# Designing a minibinder against a Lactococcus alpha/beta hydrolase

The target, an alpha/beta hydrolase from Lactococcus (possibly one domain of it): MKKAHQLYSFNSYNALGHSNGGLVWTIYLEKMTQKSTSQMKNLITLGTPYNYLDSNANPYPNSSSLTETDMLRRMINKKGKIPHSLRMISIAGNYKNNGDGVVPLTSALSSSKIYNNVSSYNEKIFDGINTQHNQLTENEEIIEYVVHQLY

The starting minibinder, 78 residues long: MSFAERLREKLREAREEAEDAPLGYGGSIYISLDGEIVGMPIALPDDVDEMSDDEIYEELEEFADELEEVVEEAQAAQ

Computed backbone of the complex, before any changes:
Amino acid sequence: MKKAHQLYSFNSYNALGHSNGGLVWTIYLEKMTQKSTSQMKNLITLGTPYNYLDSNANPYPNSSSLTETDMLRRMINKKGKIPHSLRMISIAGNYKNNGDGVVPLTSALSSSKIYNNVSSYNEKIFDGINTQHNQLTENEEIIEYVVHQLY
Amino acid sequence: MSFAERLREKLREAREEAEDAPLGYGGSIYISLDGEIVGMPIALPDDVDEMSDDEIYEELEEFADELEEVVEEAQAAQ
Repeated sequence: MKKAHQLYSFNSYNALGHSNGGLVWTIYLEKMTQKSTSQMKNLITLGTPYNYLDSNANPYPNSSSLTETDMLRRMINKKGKIPHSLRMISIAGNYKNNGDGVVPLTSALSSSKIYNNVSSYNEKIFDGINTQHNQLTENEEIIEYVVHQLY
Repeated sequence: MSFAERLREKLREAREEAEDAPLGYGGSIYISLDGEIVGMPIALPDDVDEMSDDEIYEELEEFADELEEVVEEAQAAQ
């Protein structure tokens, strides 16, 4: 009976966020109940600006790698709400050592300050051709990597 | 259509819907459940450069509240 299988298994899901979408997922994980958030098996972020942008969002541009924005600090302060069962993968572009052209590598990888008590935390940097911010969602190597991690 | 092809299509759709967002102030959200993919674009206001960190957080939090419904809907479709 096909419908019995639905009742048995399938509340777990995978989440992916490009750019600010990863911030939304992090706020979701830190705001919602464990009933909802513990069902997230994997979170994969693509070029998510955890510590803002160099040119527009960082109030301390000449020390951005050492300075935590108020938003990042807020997410770090709430990290205890993130389910320990989560598997996290933070993907960043680093074209010609210039981040993804919008989000600096250090900002994207500030996820490590938030996801430090999860089931797994991995960083994956792509630095080849087509690794700029809006290319991260179109890059075949990145998409294949994401699919491989999820299935 | 393969899962990779469906994912690529959903990523393209979300980016096109957010095309008016300033570079770096948009984004997209996806849920994958049992081979199904649901996505949602996000965009911060055009005047985001004048917003405080608290205001930006609150805008993102509103999208997070919408995600609860999207997750519940995706789970219920199974």

The site centres on the target's strand from Y13 to H18, which pairs with the binder's first strand. On one side, binder helix 1 lies against target T137, I143, V147 and Y151, near acidic E138 and E140. On the other, binder helix 2 covers a hydrophobic patch of target V24, W25, I27, Y28 and M71, bordered by basic K31, R74 and K78.

Every structure here is a model, and every verdict on binding is a prediction drawn from it, not a measurement. Each trial puts mutations into the template, the best binder so far, and is compared with it.

## Trial 1

Q: Does L23M/E68L cost any predicted binding to the target?

A: No, predicted binding holds about level, and the template stays. Binder M23 gives up the leucine's contact with target V102. On helix 2, binder L68 cannot keep the glutamate's hydrogen bond to target S36, but it retains target M32 and adds Y28. Hydrophobic contact may offset the polar loss.

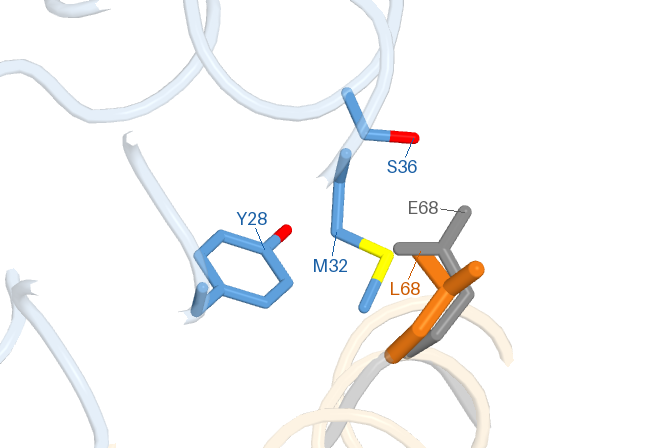
E68L beside target Y28, M32 and S36, with the old side chain gray, the new one orange and target residues blue. Here and below, any dashes link polar atoms that lie close in one sampled model; the text goes by what most predictions agree on, which may be fewer bonds.

## Trial 2

Q: Would D53E/F63L be expected to disrupt binding?

A: No, modelled binding looks undisturbed, and the template is kept. Both mutations are in helix 2. The longer binder E53 reaches target T69 and adds a hydrogen bond to the M71 backbone, yet remains near the like charge of target D70. Binder L63 touches target V24 as phenylalanine did, so that contact seems not to need a ring.

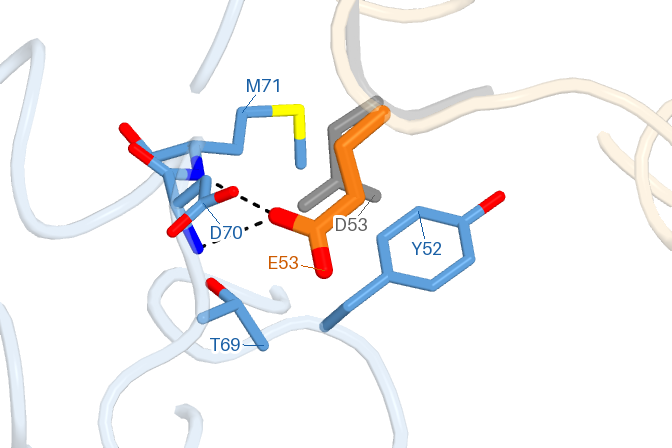
D53E with target Y52, T69, D70 and M71.

## Trial 3

Q: Is predicted binding enhanced in the F3M/I42V variant?

A: Yes, the prediction improves, and this becomes the template. In helix 1, binder M3 keeps target V147 and Y151 but lets go of L150. In strand 2, the smaller binder V42 still meets target V24. Binder L7 and L11 both gain contact with target L16, so flexible methionine may let helix 1 settle against the target's strand, though neither mutation is tested alone.

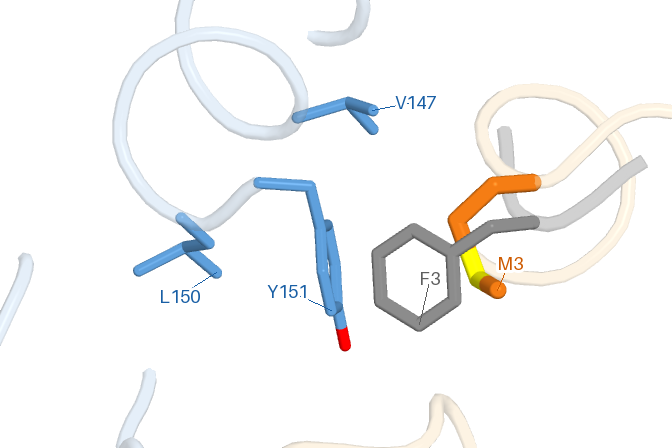
F3M with target V147, L150 and Y151.

## Trial 4

Q: Is L11M/R15Y a weaker or stronger partner in the model?

A: Weaker, it appears, so both helix 1 mutations are dropped. Binder M11 keeps target T137 but trades L16 for I143. Binder Y15 hydrogen-bonds to target N134, which the arginine only grazed. That bond may not repay the lost leucine packing or the removal of a positive charge near target E138.

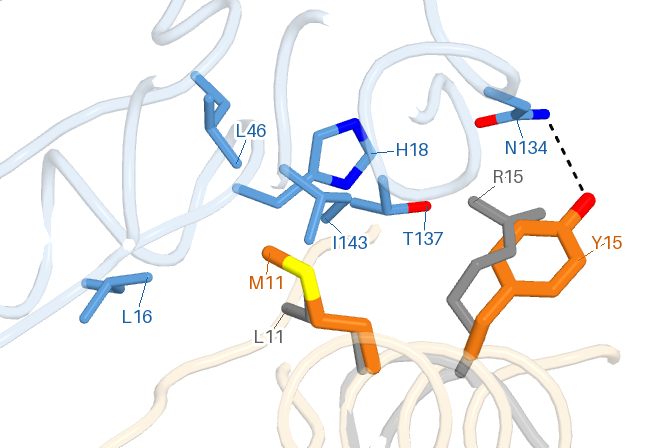
L11M/R15Y among target L16, N134, T137 and I143.

## Trial 5

Q: Going by the prediction, is R8V/I31K something I'd regret ordering?

A: Probably; predicted binding worsens, and the template stands. In helix 1, binder V8 contacts target I143 instead of E138. In the template's model, binder I31 pairs backbone to backbone with target N14, a role binder S32 had at the start. K31 loses that bond and only brushes target Y13 and N14. Lysine favors strands less than isoleucine does, which may loosen the pairing.

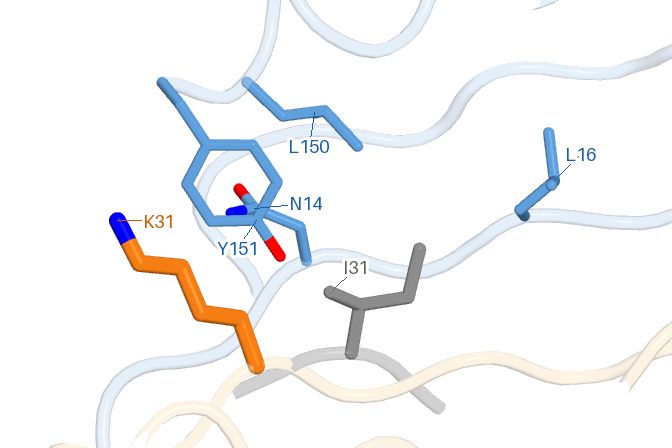
I31K with target N14, L16, L150 and Y151.

## Trial 6

Q: Does M3L/L67I cost anything in modelled binding?

A: Yes, some predicted binding is lost, and neither mutation is kept. Binder L3 retains target V147 and Y151. In helix 2, binder I67 adds target Y28 to V24 and W25, while binder V71 loses W25. The contacts give no clear cause, though isoleucine's branch near the backbone may fit this helix less well.

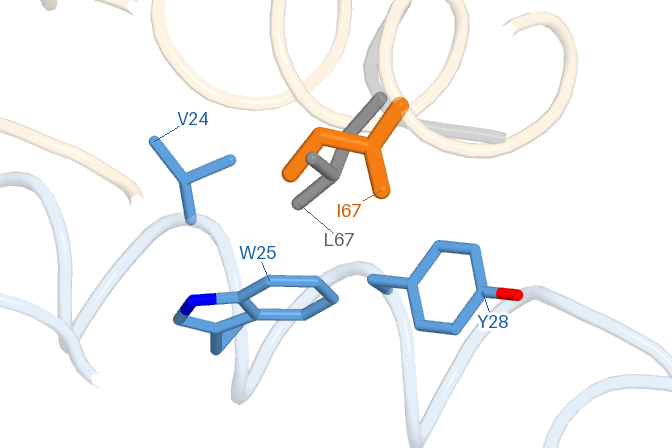
L67I against target V24, W25 and Y28.

## Trial 7

Q: Would L23G/D53E disrupt binding, as modelled?

A: No, the prediction hardly moves, and the template stays. Glycine removes the binder loop's contact with target V102, which again seems dispensable. Binder E53 once more hydrogen-bonds to the backbone of target D70 and M71, but the two neighbouring negative charges remain.

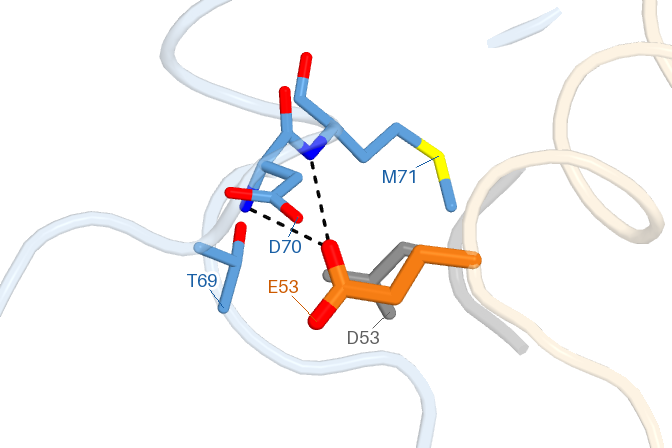
D53E with target T69, D70 and M71.

## Trial 8

Q: Is the L7Q/I56V variant predicted to bind better?

A: No, predicted binding is diminished, and the pair is discarded. Binder L7 in helix 1 rests on target L16 and V146, whereas Q7 only skims target V147 and Y151. Binder V56 in helix 2 still touches target M71. A polar amide on a greasy surface is the likelier problem, although the smaller valine may contribute.

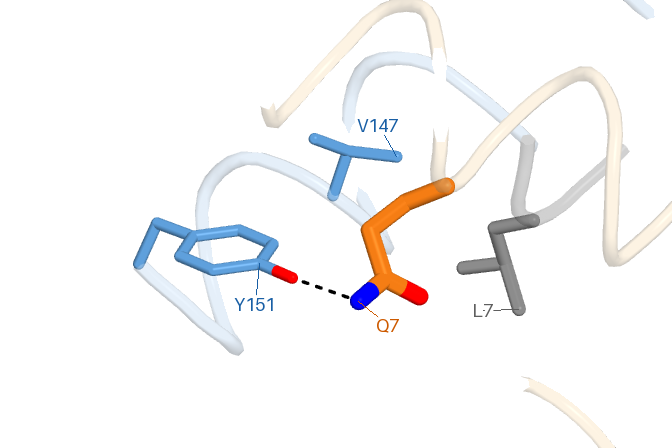
L7Q near target V147 and Y151, with the old binder laid onto the new pose.

## Trial 9

Q: Is A64M/L67M expected to be a weaker or stronger partner?

A: Weaker, by the prediction, so the template is unchanged. Binder M64 adds target V24 and M32 to the alanine's I27 and Y28, and binder M67 adds target Y28. Farther along helix 2, however, binder D53 loses its hydrogen bond to target D70. The added bulk may displace the helix, so more contact need not mean a better fit.

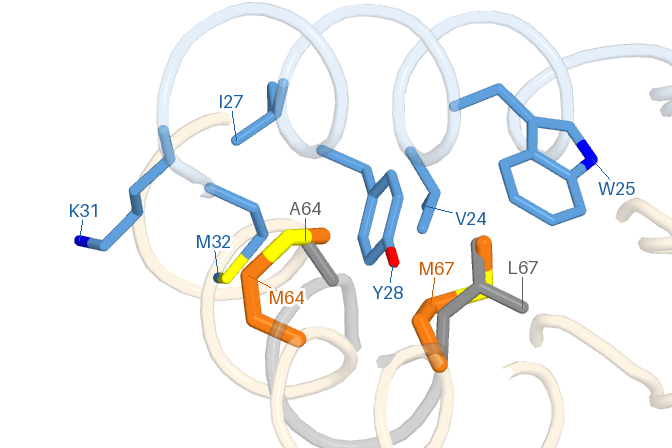
A64M/L67M over target V24, W25, I27, Y28, K31 and M32.

## Trial 10

Q: Would the model have me regret ordering I31P/E68I?

A: Probably; computed binding falls, and both are left behind. Binder P31 has no backbone NH to donate, and the pairing with target N14 disappears. Binder I68 keeps contact with target Y28 and M32 but loses hydrogen bonds to Y28 and S36. Since leucine at 68 is tolerated in trial 1, the broken strand pairing is the stronger suspect.

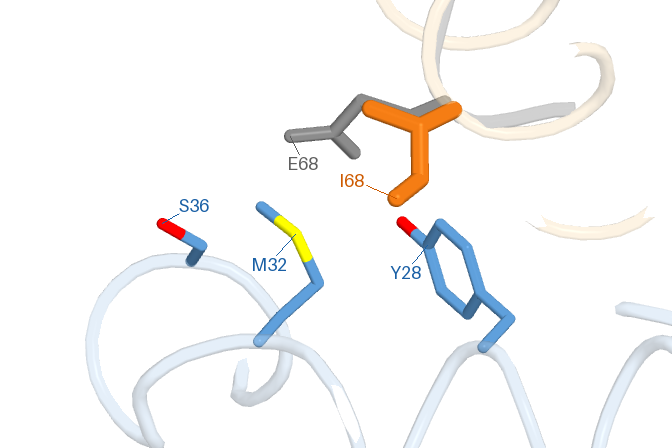
E68I with target Y28, M32 and S36.

## Trial 11

Q: Does G27N/Y30P carry a cost in predicted binding?

A: No cost is predicted, nor any clear gain, so the template remains. Both lie in strand 1. Binder N27 preserves the backbone bond to target H18, and binder P30 touches target W25 as well as Y13. In this template, position 30 makes no backbone bond to the target, which may be why proline is tolerated.

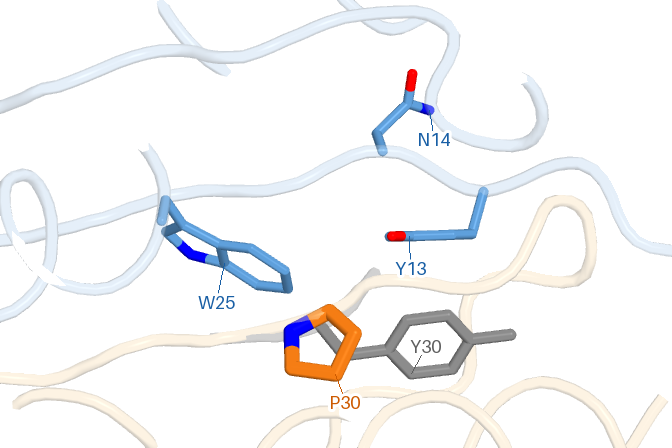
Y30P with target Y13, N14 and W25.

## Trial 12

Q: Is R15S/I56L predicted to disrupt binding?

A: Yes, modelled binding suffers, and the pair is set aside. Binder R15 only lightly touches target N134 and T137, and S15 makes no lasting contact. Binder L56 keeps target M71 and adds Y52. These contacts explain little; losing a positive charge near the target's acidic residues is one possibility.

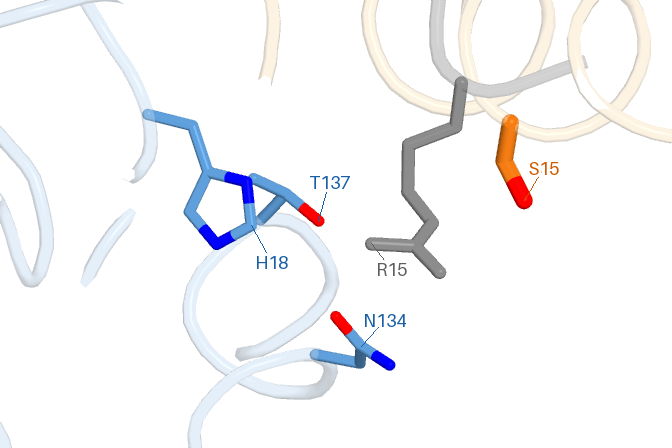
R15S with target H18, N134 and T137.

## Trial 13

Q: Does the L44I/E61D variant enhance computed binding?

A: No, the prediction declines, and the template stays. In strand 2, either residue at binder position 44 scarcely reaches target N20. In helix 2, binder D61 keeps the contact with target I27 and the salt bridge to target K31, adding a backbone hydrogen bond to that lysine. The contacts leave the decline unexplained, though aspartate is a poorer helix former than glutamate.

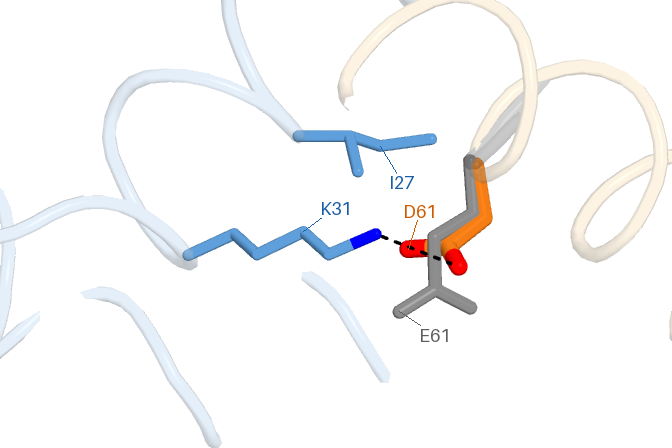
E61D with target I27 and K31.

## Trial 14

Q: Is L23V/I56A modelled as a weaker or stronger partner?

A: Weaker, it seems, so neither is carried forward. Binder V23 loses target V102, but methionine and glycine do so too without evident harm. That points toward binder A56, which is too short to cover target M71 as isoleucine does.

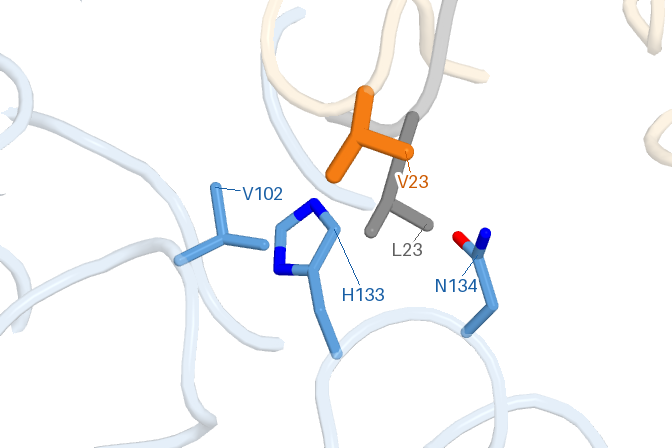
L23V with target V102, H133 and N134.

## Trial 15

Q: Is S28P/E50D an order I'd regret, on predicted binding?

A: Not really; the prediction is about the same, and the template stays. In strand 1, binder P28 adds target V24 to the serine's contact with W25. Like position 30, it faces the hydrophobic patch and makes no backbone bond to the target here. Binder loop position 50 has no persistent target contact with either acid.

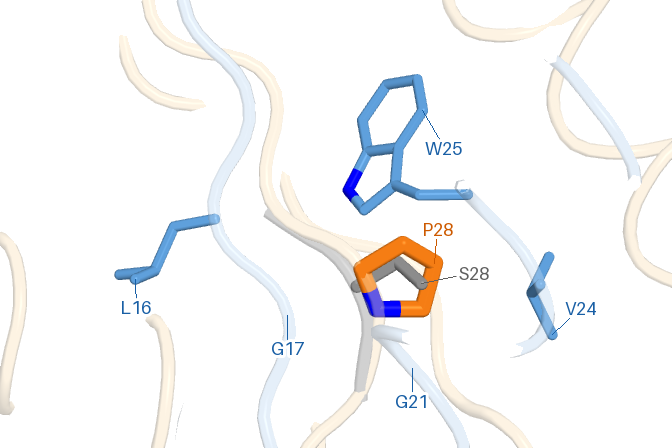
S28P among target L16, G17, G21, V24 and W25.

## Trial 16

Q: Does L67V/Q75E cost us binding in the model?

A: Yes, predicted binding drops, and both helix 2 mutations are dropped with it. The shorter binder V67 keeps target W25 but exchanges V24 for Y28. Binder Q75 hydrogen-bonds to target Q39 and the backbone of N11, and E75 loses both bonds, plausibly because a carboxylate cannot donate as an amide does. Either mutation could be responsible.

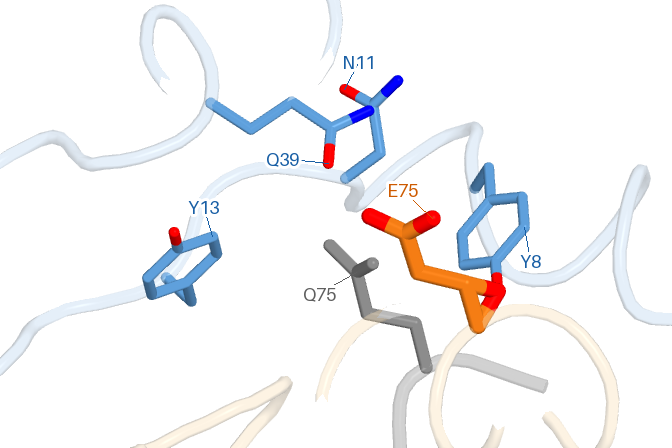
Q75E with target Y8, N11, Y13 and Q39.

## Trial 17

Q: Would R15P/A64S disrupt the predicted binding?

A: Yes, computed binding weakens, so the template is retained. Binder P15 only grazes target T137, while binder M3 loses target V147 and binder L11 loses target L16, suggesting that proline unsettles helix 1. Binder S64 hydrogen-bonds to the backbone of target V24 and Y28, but it also puts a hydroxyl into a hydrophobic patch.

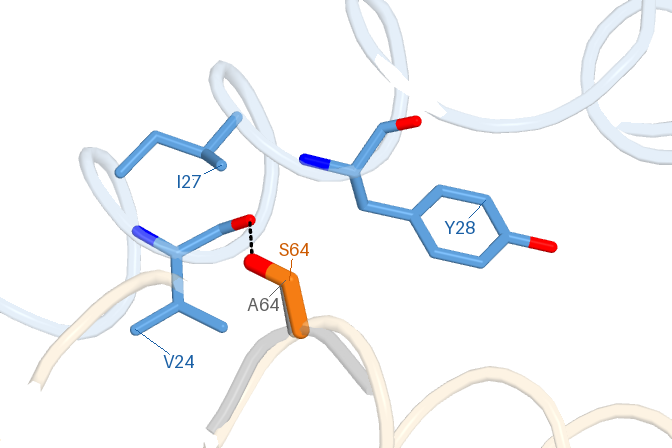
A64S with target V24, I27 and Y28.

## Trial 18

Q: Is modelled binding enhanced by L23Y/S28A?

A: Yes, predicted binding rises, and this becomes the template. Binder Y23 gives up target V102 for a backbone hydrogen bond with target Y52. Binder A28 keeps target W25, and its methyl plausibly suits that ring better than a hydroxyl. Binder Y25 also gains a backbone bond with target S19, and binder R12 a salt bridge to target E138. The two mutations' shares cannot be separated.

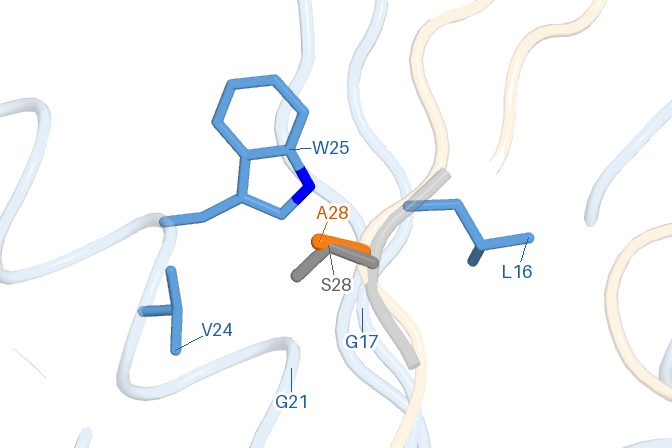
S28A among target L16, G17, G21, V24 and W25.

## Trial 19

Q: Is R8I/V71I predicted to be a weaker or stronger partner?

A: Apparently neither, so the template stays. Binder I8 touches target E138 and I143 as arginine did, suggesting that this position needs no charge. In helix 2, binder I71 adds target Y28 to Y13 and W25. Any benefit may be offset as binder R12 loses its salt bridge and binder L67 loses target V24.

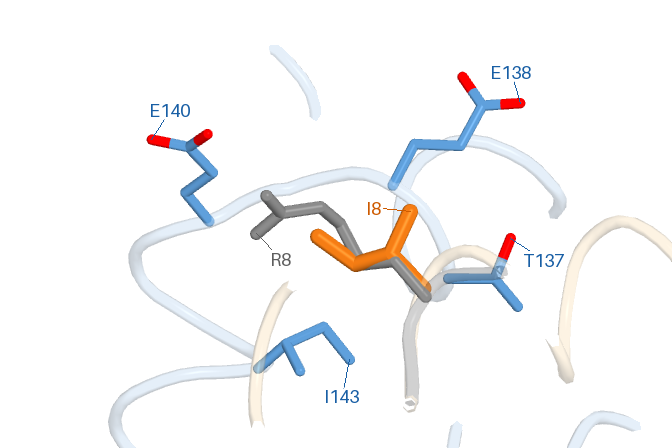
R8I with target T137, E138, E140 and I143.

## The best design and what the target wants

The best design, from trial 18, carries F3M/L23Y/S28A/I42V. It is predicted to bind far better than the start, with a confidently modelled interface.

Its sequence: MSMAERLREKLREAREEAEDAPYGYGGAIYISLDGEIVGMPVALPDDVDEMSDDEIYEELEEFADELEEVVEEAQAAQ

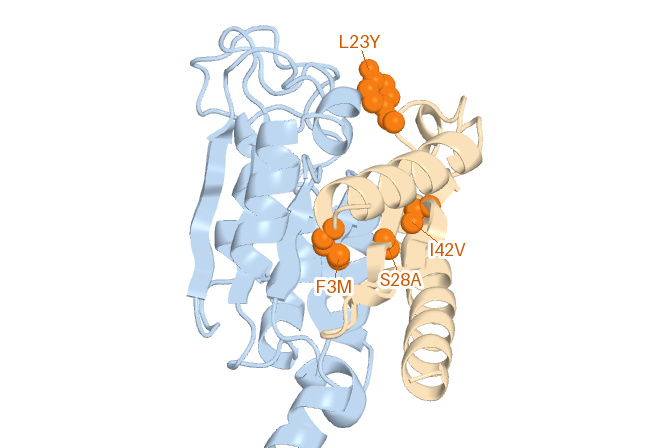
The final complex, with the target pale blue, the binder pale orange and side chains that differ from the start as orange spheres.

Mutations come in pairs throughout, so advice on single positions is inference. The predictions favor an intact strand pairing, with binder G27, I29 and I31 bonded to the backbone of target H18, L16 and N14. Between them, position 28 appears to suit a small nonpolar side chain facing target W25. Proline is tolerated at binder 28 and 30, but proline and lysine at 31 both accompany lost pairing. The best design has tyrosine at loop position 23, where leucine's contact seems expendable.

In helix 1, the predictions favor methionine at 3 against target V147 and Y151, leucines at 7 and 11 over target L16, and arginines at 12 and 15 near target E138. Every variant replacing binder R15 fares worse.

In helix 2, they favor hydrophobic side chains of the right shape: isoleucine at 56 near target M71, a small alanine at 64 against target I27 and Y28, and leucine at 67 over target V24 and W25. Around these, binder D54, E61 and D65 meet target R74 and K31, while binder Q75 supplies an amide for target N11 and Q39. The predictions argue against polar groups on the hydrophobic surfaces, proline in helix 1, and bulk added merely to make more contact.